The target is bacterioferritin from Hyphomicrobiales.

Target sequence: MKGEDRIIERLNEALFLELGAVNQFWLHYRLLEDWGYFKLAKKEREESIEEMHHADRIIERTIFLEGHPNLQAVAPLRIGQNVKEVLESDLAGEYDARTSYKKSREICQELGGPHQLSRDPARSARLDRR

Starting antibody Fv, numbered sequentially along each chain: VH: EVQLQQSGPELVRPGASMKISCKASGYTFTSYRMNWVKQSHGKNLEWIGLIKPKNGGTSYNQKFKGKATLTVDKSSSTAYMELLSLTSEDSAVYYCARLSYSPDTDEATVYWGQGTTLTVSS VL: QAVVTQESALTTSPGETVTLTCRSSTGADLEEIDVNWVQEKPDHLFTGLIGGTSNRNPGVPARFSGSLIGDKAALTITGAQTEDEAIYFCALQDGNVSVFGGGTKLTVL

A model of the two together, with the target as the first chain:
């Protein structure tokens, strides 16, 4: 199935953000482990693995639409230097994902093709209050 | 089976130094911190410090800075504690212990060495 | 450095449920740190029970459980046995520092 070029661009923007999140959560996991905060480290590790699953679904969708997934573009990391900064970076990443999803939804509405960007929008709920 | 095997009891004179060994088996030595603990005359436990075998990083209870030095030999999976300038107040049972959780293995189990009795006698 | 407080002694009977508690003097957030429980029997025989606040060591009877209750960590023995008579220590690991409680002597009559 051949997808619209704008849809492929939005999939690659989502992939860019997801790959950045994978790397950020994985490094935060290792930092928290080194600092001795093992419960938080486990949460960051699980988040990184979940983001890789999201990236994988985006790649599958892009291939199905006969687009070319871009795995060489990775969003800049926001690495905390303490526990507070780690949690703040997680929250900032949540807002970036919501903004990107909102823009992609608007593009789908303009094109009348709602299912091409059908990805996990419920991500914000697990970050509400730390 | 996780085991922490400590060196045997020691009788030493005041002012000497001595080194206690703790050989680990049954797990990936570099994945867990090694803690050291003092127990005086069956009383409360005092945490001495820990060492991270992966990089040799240490953290000490302030009370034991200058008294205890923690090292590891990764090739033999062995942790060491050296006690310096011994006095009768250092007479105690000393333990190595794995007290931490590992997020990459999701293993949260606590293992304790059999103890090493140190007697400092004039 | 924080002081970790435990009950000095508790008495229970076989078959009863007993809960030992462990609290930091600083009111540390126990959700963020690991709590370990260890049993000491005569002749300095230490057996690890619970790590990571709630994870039971292999071979530890199911009657032992770890949890958080309010600002305290708890070790609960559901259906105490006479062999559970021992001293129980908790340790709070806050980052790169560990602090032991004073121990609770549990008597099972």
């Amino acid at each position: 199935m051949k997808g619209e070029d704008r849809i492929i661009e939005r999939l690659n923007e989502a992939l860019f953000l997801e790959l950045g999140a994978v790397n950020q959560f994985w490094l935060h996991y290792r930092l928290l482990e080194d600092w001795g905060y093992f419960k938080l480290a486990k949460k960051e590790r699980e988040e990184s693995i979940e983001e890789m699953h999201h990236a994988d679904r985006i790649i599958e969708r892009t291939i199905f639409l006969e687009g070319h997934p871009n795995l060489q573009a990775v969003a800049p990391l926001r690495i905390g230097q303490n526990v507070k900064e780690v949690l703040e970076s997680d929250l900032a990443g949540e807002y970036d994902a919501r903004t990107s999803y909102k823009k992609s939804r608007e593009i789908c509405q303009e094109l009348g093709g709602p299912h091409q960007l059908s990805r996990d929008p419920a991500r914000s709920a697990r970050l509400d209050r730390r | 089976e996780v085991q922490l095997q400590q060196s045997g009891p020691e009788l030493v004179r005041p002012g000497a130094s001595m080194k206690i060994s703790c050989k680990a088996s049954g797990y990936t030595f570099t994945s867990y911190r090694m803690n050291w603990v003092k127990q005086s005359h069956g009383k409360n436990l005092e945490w001495i410090g820990l060492i991270k075998p992966k990089n040799g990083g240490t953290s000490y209870n302030q009370k034991f800075k200058g008294k205890a030095t923690l090292t590891v030999d990764k090739s033999s999976s062995t942790a060491y504690m050296e006690l310096l300038s011994l006095t009768s107040e250092d007479s105690a049972v000393y333990y190595c212990a794995r007290l931490s959780y590992s997020p990459d293995t999701d293993e949260a189990t606590v293992y304790w060495g059999q103890g090493t009795t140190l007697t400092v006698s004039s | 450095q924080a002081v970790v407080t435990q009950e000095s002694a508790l008495t229970t009977s076989p078959g009863e449920t007993v809960t030992l508690t462990c609290r930091s003097s600083t009111g540390a957030d126990l959700e963020e740190i690991d709590v370990n429980w260890v049993q000491e029997k005569p002749d300095h025989l230490f057996t690890g029970l619970i790590g990571g606040t709630s994870n039971r060591n292999p071979g530890v009877p199911a009657r032992f459980s770890g949890s958080l209750i309010g600002d305290k960590a708890a070790l609960t023995i559901t259906g105490a046995q006479t062999e559970d008579e021992a001293i129980y220590f908790c340790a709070l690991q806050d980052g790169n520092v560990s602090v032991f409680g004073g121990g609770t002597k549990l008597t099972v009559l």

All structures and binding effects here are model predictions, and experiments might show otherwise.

The first variant is VH P103K + VL D34G. VH P103, in CDR-H3, rests against target Y29, E33, F38, A41 and K42, while VL D34, in CDR-L1, grazes target F38 and K39. The pair is predicted to be deleterious, and the starting design remains the incumbent. The variant cannot be placed reliably on the target. A long, charged lysine may fit poorly where a compact proline sat, but either edit could be responsible.

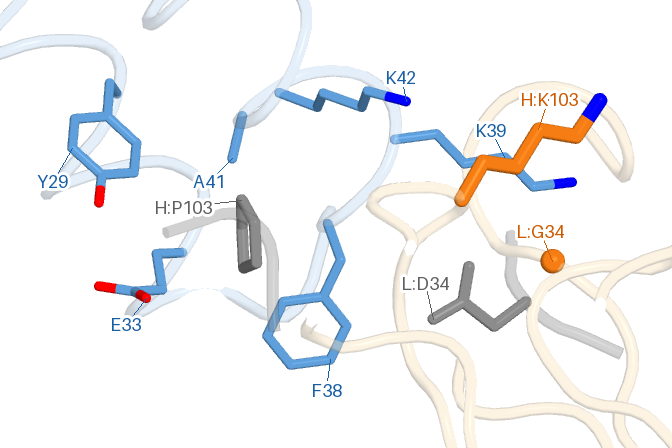
VH P103K + VL D34G laid onto the earlier pose near target Y29, E33, F38 and K39, with old side chains gray, new ones orange and target residues blue. Here and below, any dashes link polar atoms that lie close in one sampled model; some don't hold up in repeat predictions, and the text doesn't count them.

VH P103G + VL G95P edits the same proline along with a CDR-L3 glycine that lightly touches target W35, G36 and Y37. This variant is far inferior by the score and is dropped. Its pose is too uncertain to yield contacts. Glycine removes the proline's ring and loosens the backbone, while proline restricts a formerly flexible position, so either loop could lose its shape.

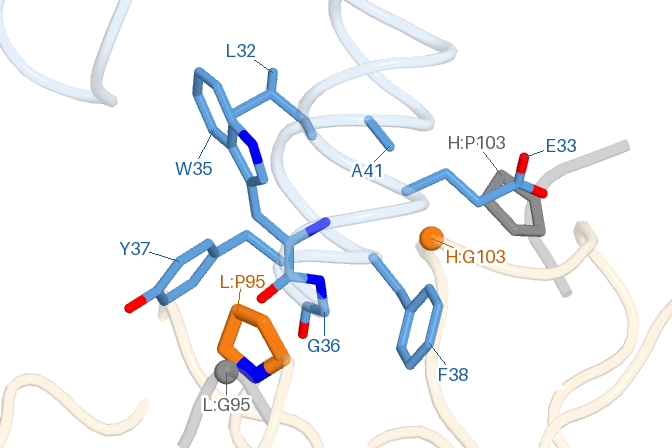
VH P103G + VL G95P laid onto the earlier pose, near target E33, W35, G36, Y37 and F38.

VH D104E lengthens a CDR-H3 aspartate that forms a salt bridge with target R30 and lies near the like-charged target E33. The edit is predicted to boost binding, and the variant becomes the incumbent. The glutamate stays near E33 but loses the salt bridge. VH D106 now leans on target K42, while hydrogen bonds disappear from VH Y101 to K42 and from VL I33 and T53 to target K39. These contacts do not readily explain the gain.

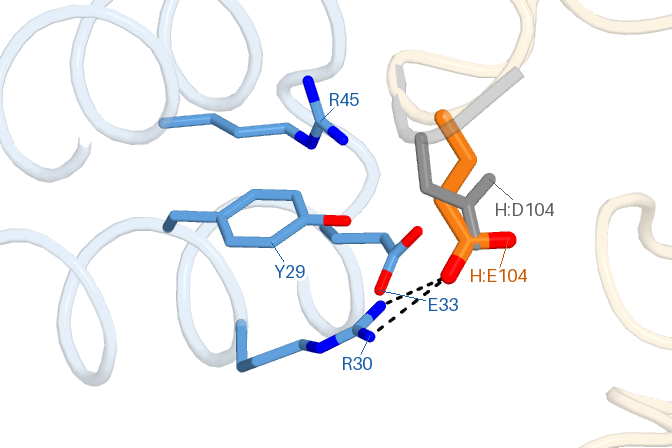
VH D104E with target Y29, R30, E33 and R45.

In CDR-H1, VH R33K replaces an arginine that hydrogen-bonds to the backbone of target D34 and lies against target F38. Binding is predicted to diminish, so the arginine stays. Lysine keeps the F38 contact but bonds to the backbone of target G36 instead, and VH Y101 picks up target K39. Arginine's flat, branched tip may suit this helix end better than a lone amino group does.

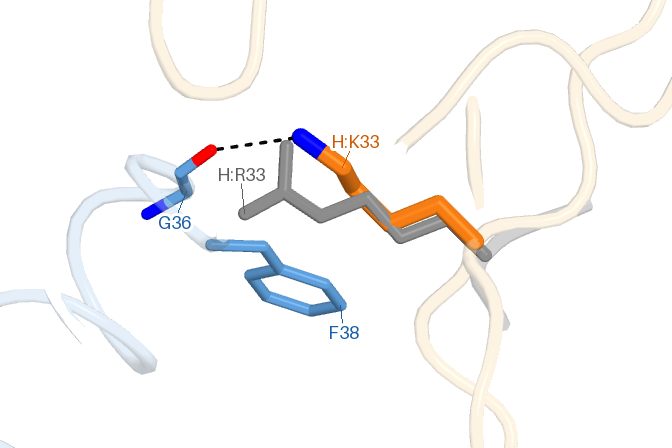
VH R33K with target G36 and F38, the old binder laid onto the new pose.

VH Y101V shrinks a CDR-H3 tyrosine that sits against target F38 and K42. The edit is predicted to be neutral and is not kept. Valine touches only F38. VL I33 and T53 regain their hydrogen bonds to target K39, while VH R33 loses its bond to target D34 and VH D106 its snug contact with K42. The aromatic ring seems dispensable, and the R33 bond alone probably does not explain the preference for arginine.

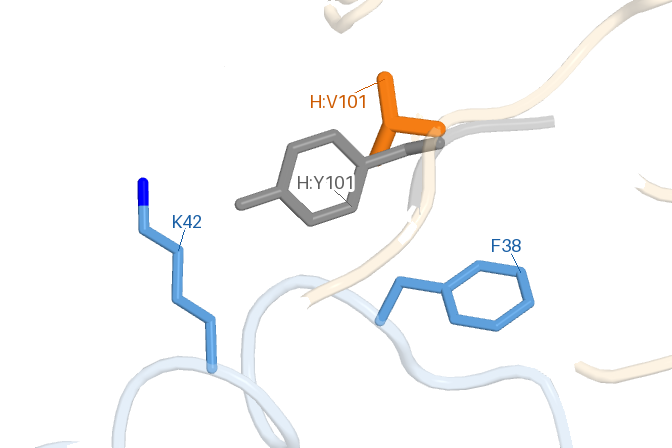
VH Y101V with target F38 and K42.

VH Y101L tries a longer branched side chain in place of the tyrosine beside target F38 and K42. The score is about level, and the incumbent stands. Leucine also touches only F38, with the same losses at VH R33 and D106 but no recovered bonds to target K39. Those bonds therefore seem unnecessary for tolerating a smaller residue here.

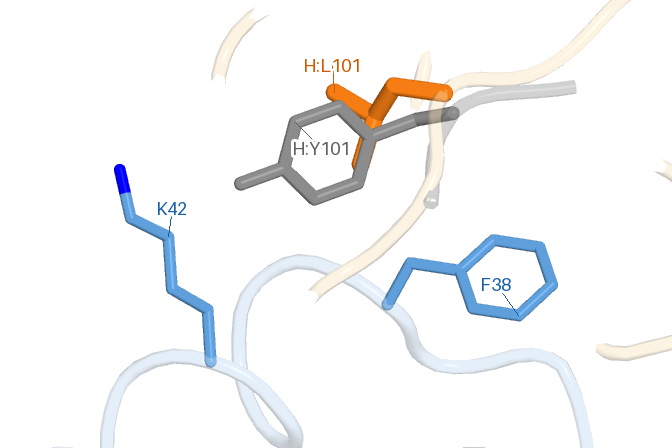
VH Y101L with target F38 and K42.

VH N55W puts a bulky ring on a CDR-H2 position that only brushes target D34. Predicted binding is essentially unchanged, and the edit is left behind. The tryptophan finds no lasting contact, which probably explains its lack of effect. Elsewhere, VH Y101 and VL N55 reach target K39, and VH K54 is no longer close to target R30.

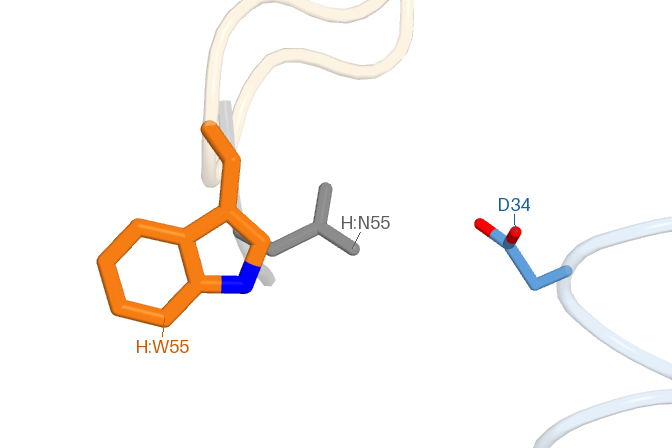
VH N55W with target D34.

VH P103G + VL E32D removes the proline nestled among target Y29, E33, F38, A41 and K42, and shortens a CDR-L1 glutamate that skims target L40. The combination is predicted to destabilize the complex greatly and is discarded. No dependable pose emerges. Both variants containing VH P103G fall steeply despite different partner edits, which points toward the loss of the proline without isolating it.

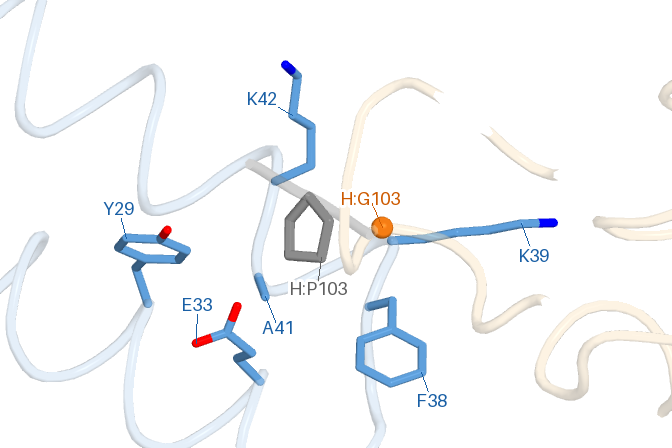
VH P103G laid onto the earlier pose, with target Y29, E33, F38, K39, A41 and K42.

VH Y101N swaps the tyrosine on target F38 and K42 for a small polar residue. It is neither superior nor inferior by the score, so the tyrosine remains. Asparagine still meets F38, and the VH R33 bond to target D34 and the close fit of VH D106 on K42 again lapse. The position apparently does not require a hydrophobic side chain.

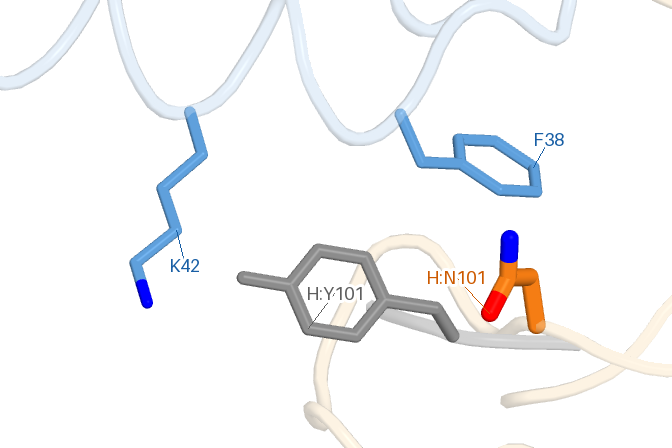
VH Y101N with target F38 and K42.

With VH Y101M, a flexible chain takes the tyrosine's place next to target F38 and K42. The predicted effect is neutral, leaving the incumbent as it is. Methionine lies against target F38 and K39. Hydrogen bonds form from VH E104 to target Y29 and from VL I33 and T53 to K39, while the same VH R33 and D106 contacts are lost. Every residue tried at this position touches F38, which may be all that is needed.

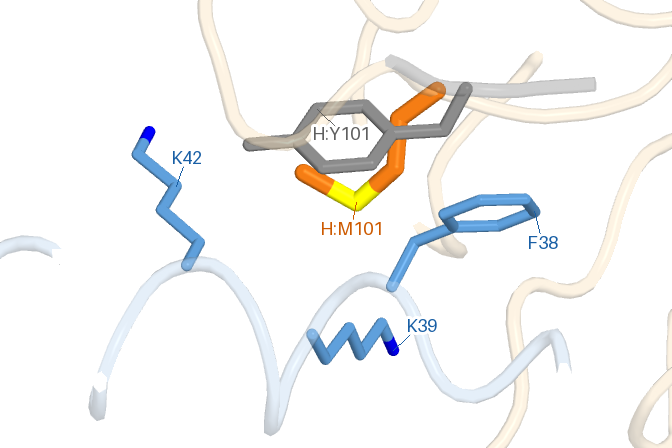
VH Y101M with target F38, K39 and K42.

VH P103R + VL D34V replaces the proline in the target patch around Y29, F38 and A41, together with the aspartate at the edge of target F38 and K39. The variant is inferior by the score and is set aside. Arginine forms a salt bridge with target E33 but approaches the positive target R30 and gives up the proline's close fit. Valine only grazes F38, and VH D106 no longer presses on target K42. The salt bridge may be poor compensation for the lost packing, though the valine could share the blame.

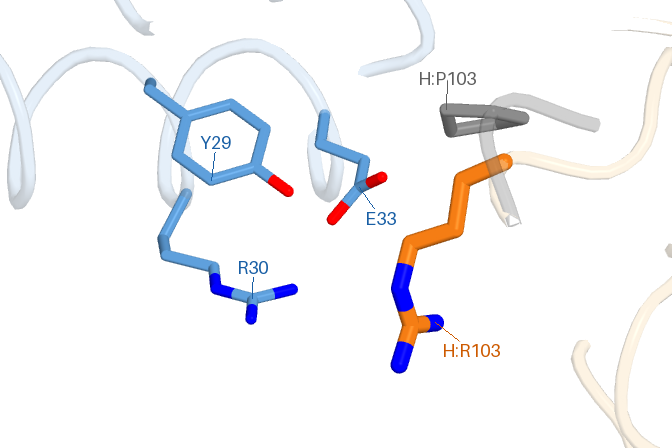
VH P103R with target Y29, R30 and E33, the old binder laid onto the new pose.

VH K54R edits a CDR-H2 lysine that lies close to the like-charged target R30. It is predicted to be neutral and is not adopted. Arginine adds a salt bridge to target E33 but remains near R30, so any new attraction seems too weak to matter beside the continuing repulsion.

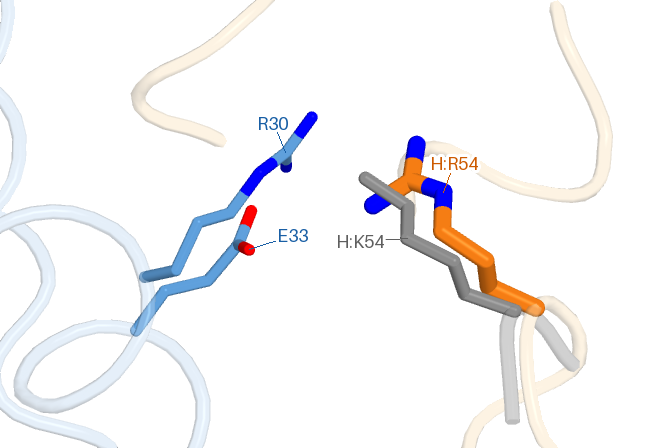
VH K54R with target R30 and E33.

VH K54S makes that same neighbor of target R30 small and uncharged. The edit is predicted to be beneficial and joins VH D104E in the incumbent. Serine has no persistent contact with the target. Relief of charge repulsion is the likely reason, although the VH N55W variant also separated the two charges and showed no gain.

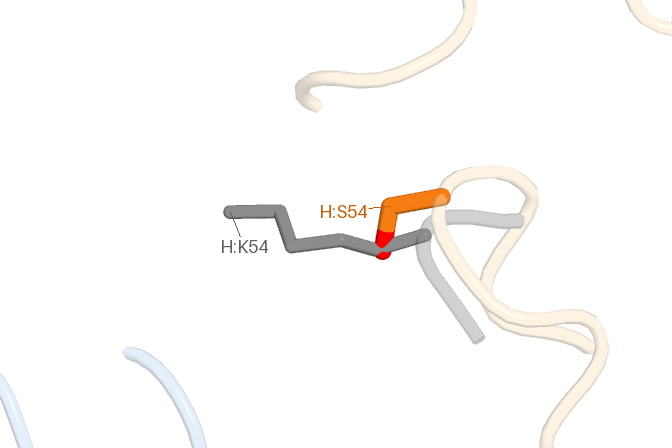
VH K54S, with the old binder laid onto the new pose and no target residue close enough to draw.

VH S100W + VL E32I replaces a CDR-H3 serine that lies against target F38 and a CDR-L1 glutamate in slight contact with target Y37, L40, V83 and L87. Together they are predicted to stabilize the complex, and both are kept. Tryptophan covers target E33 as well as F38, and isoleucine settles against Y37 and V83. VL N96 gains a backbone-to-backbone hydrogen bond with target W35, while VH Y101 leaves target K42. Both edits plausibly bury more nonpolar surface, but their contributions cannot be separated.

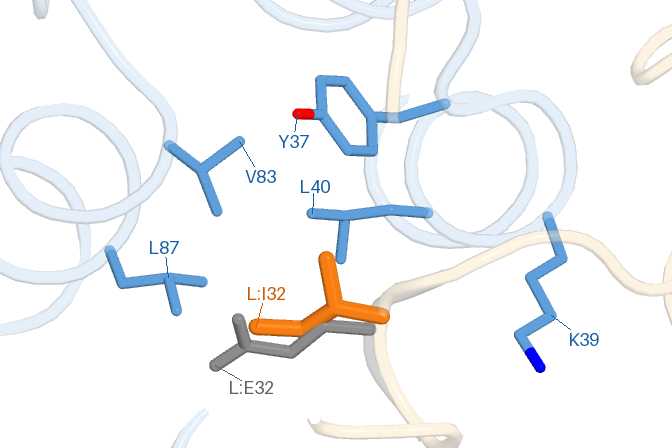
VL E32I with target Y37, K39, L40, V83 and L87.

The best design overall carries VH K54S + VH S100W + VH D104E + VL E32I. It is far superior to the start by the score, and its interface is predicted with confidence.

Final sequence: VH: EVQLQQSGPELVRPGASMKISCKASGYTFTSYRMNWVKQSHGKNLEWIGLIKPSNGGTSYNQKFKGKATLTVDKSSSTAYMELLSLTSEDSAVYYCARLWYSPETDEATVYWGQGTTLTVSS VL: QAVVTQESALTTSPGETVTLTCRSSTGADLEIIDVNWVQEKPDHLFTGLIGGTSNRNPGVPARFSGSLIGDKAALTITGAQTEDEAIYFCALQDGNVSVFGGGTKLTVL

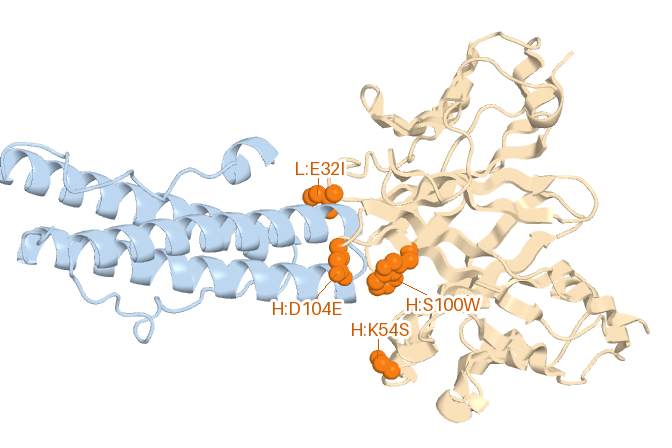
The final complex, with the target pale blue, the binder pale orange and side chains that differ from the start as orange spheres.

The predictions favor a binder that surrounds target F38 and the adjoining loop. VH P103 supplies a compact, rigid fit against target Y29, F38, A41 and K42, and a large aromatic at VH 100 is favored jointly with a hydrophobic VL 32 facing target Y37 and V83. VH 101 also touches F38 but accepts varied side chains.

Around this core, the predictions prefer arginine to lysine at VH 33 and glutamate to aspartate at VH 104, which ends up against target R45. The modelled interface also pairs VH K52 with target D34 and VH D106 with target K42, while VL hydrogen-bonds along target W35 to K39, though these contacts are not tested in isolation. The predictions argue against a positive charge near target R30, where a small neutral VH 54 does better, and against replacing VH P103, since every paired variant that does so is predicted to bind less well.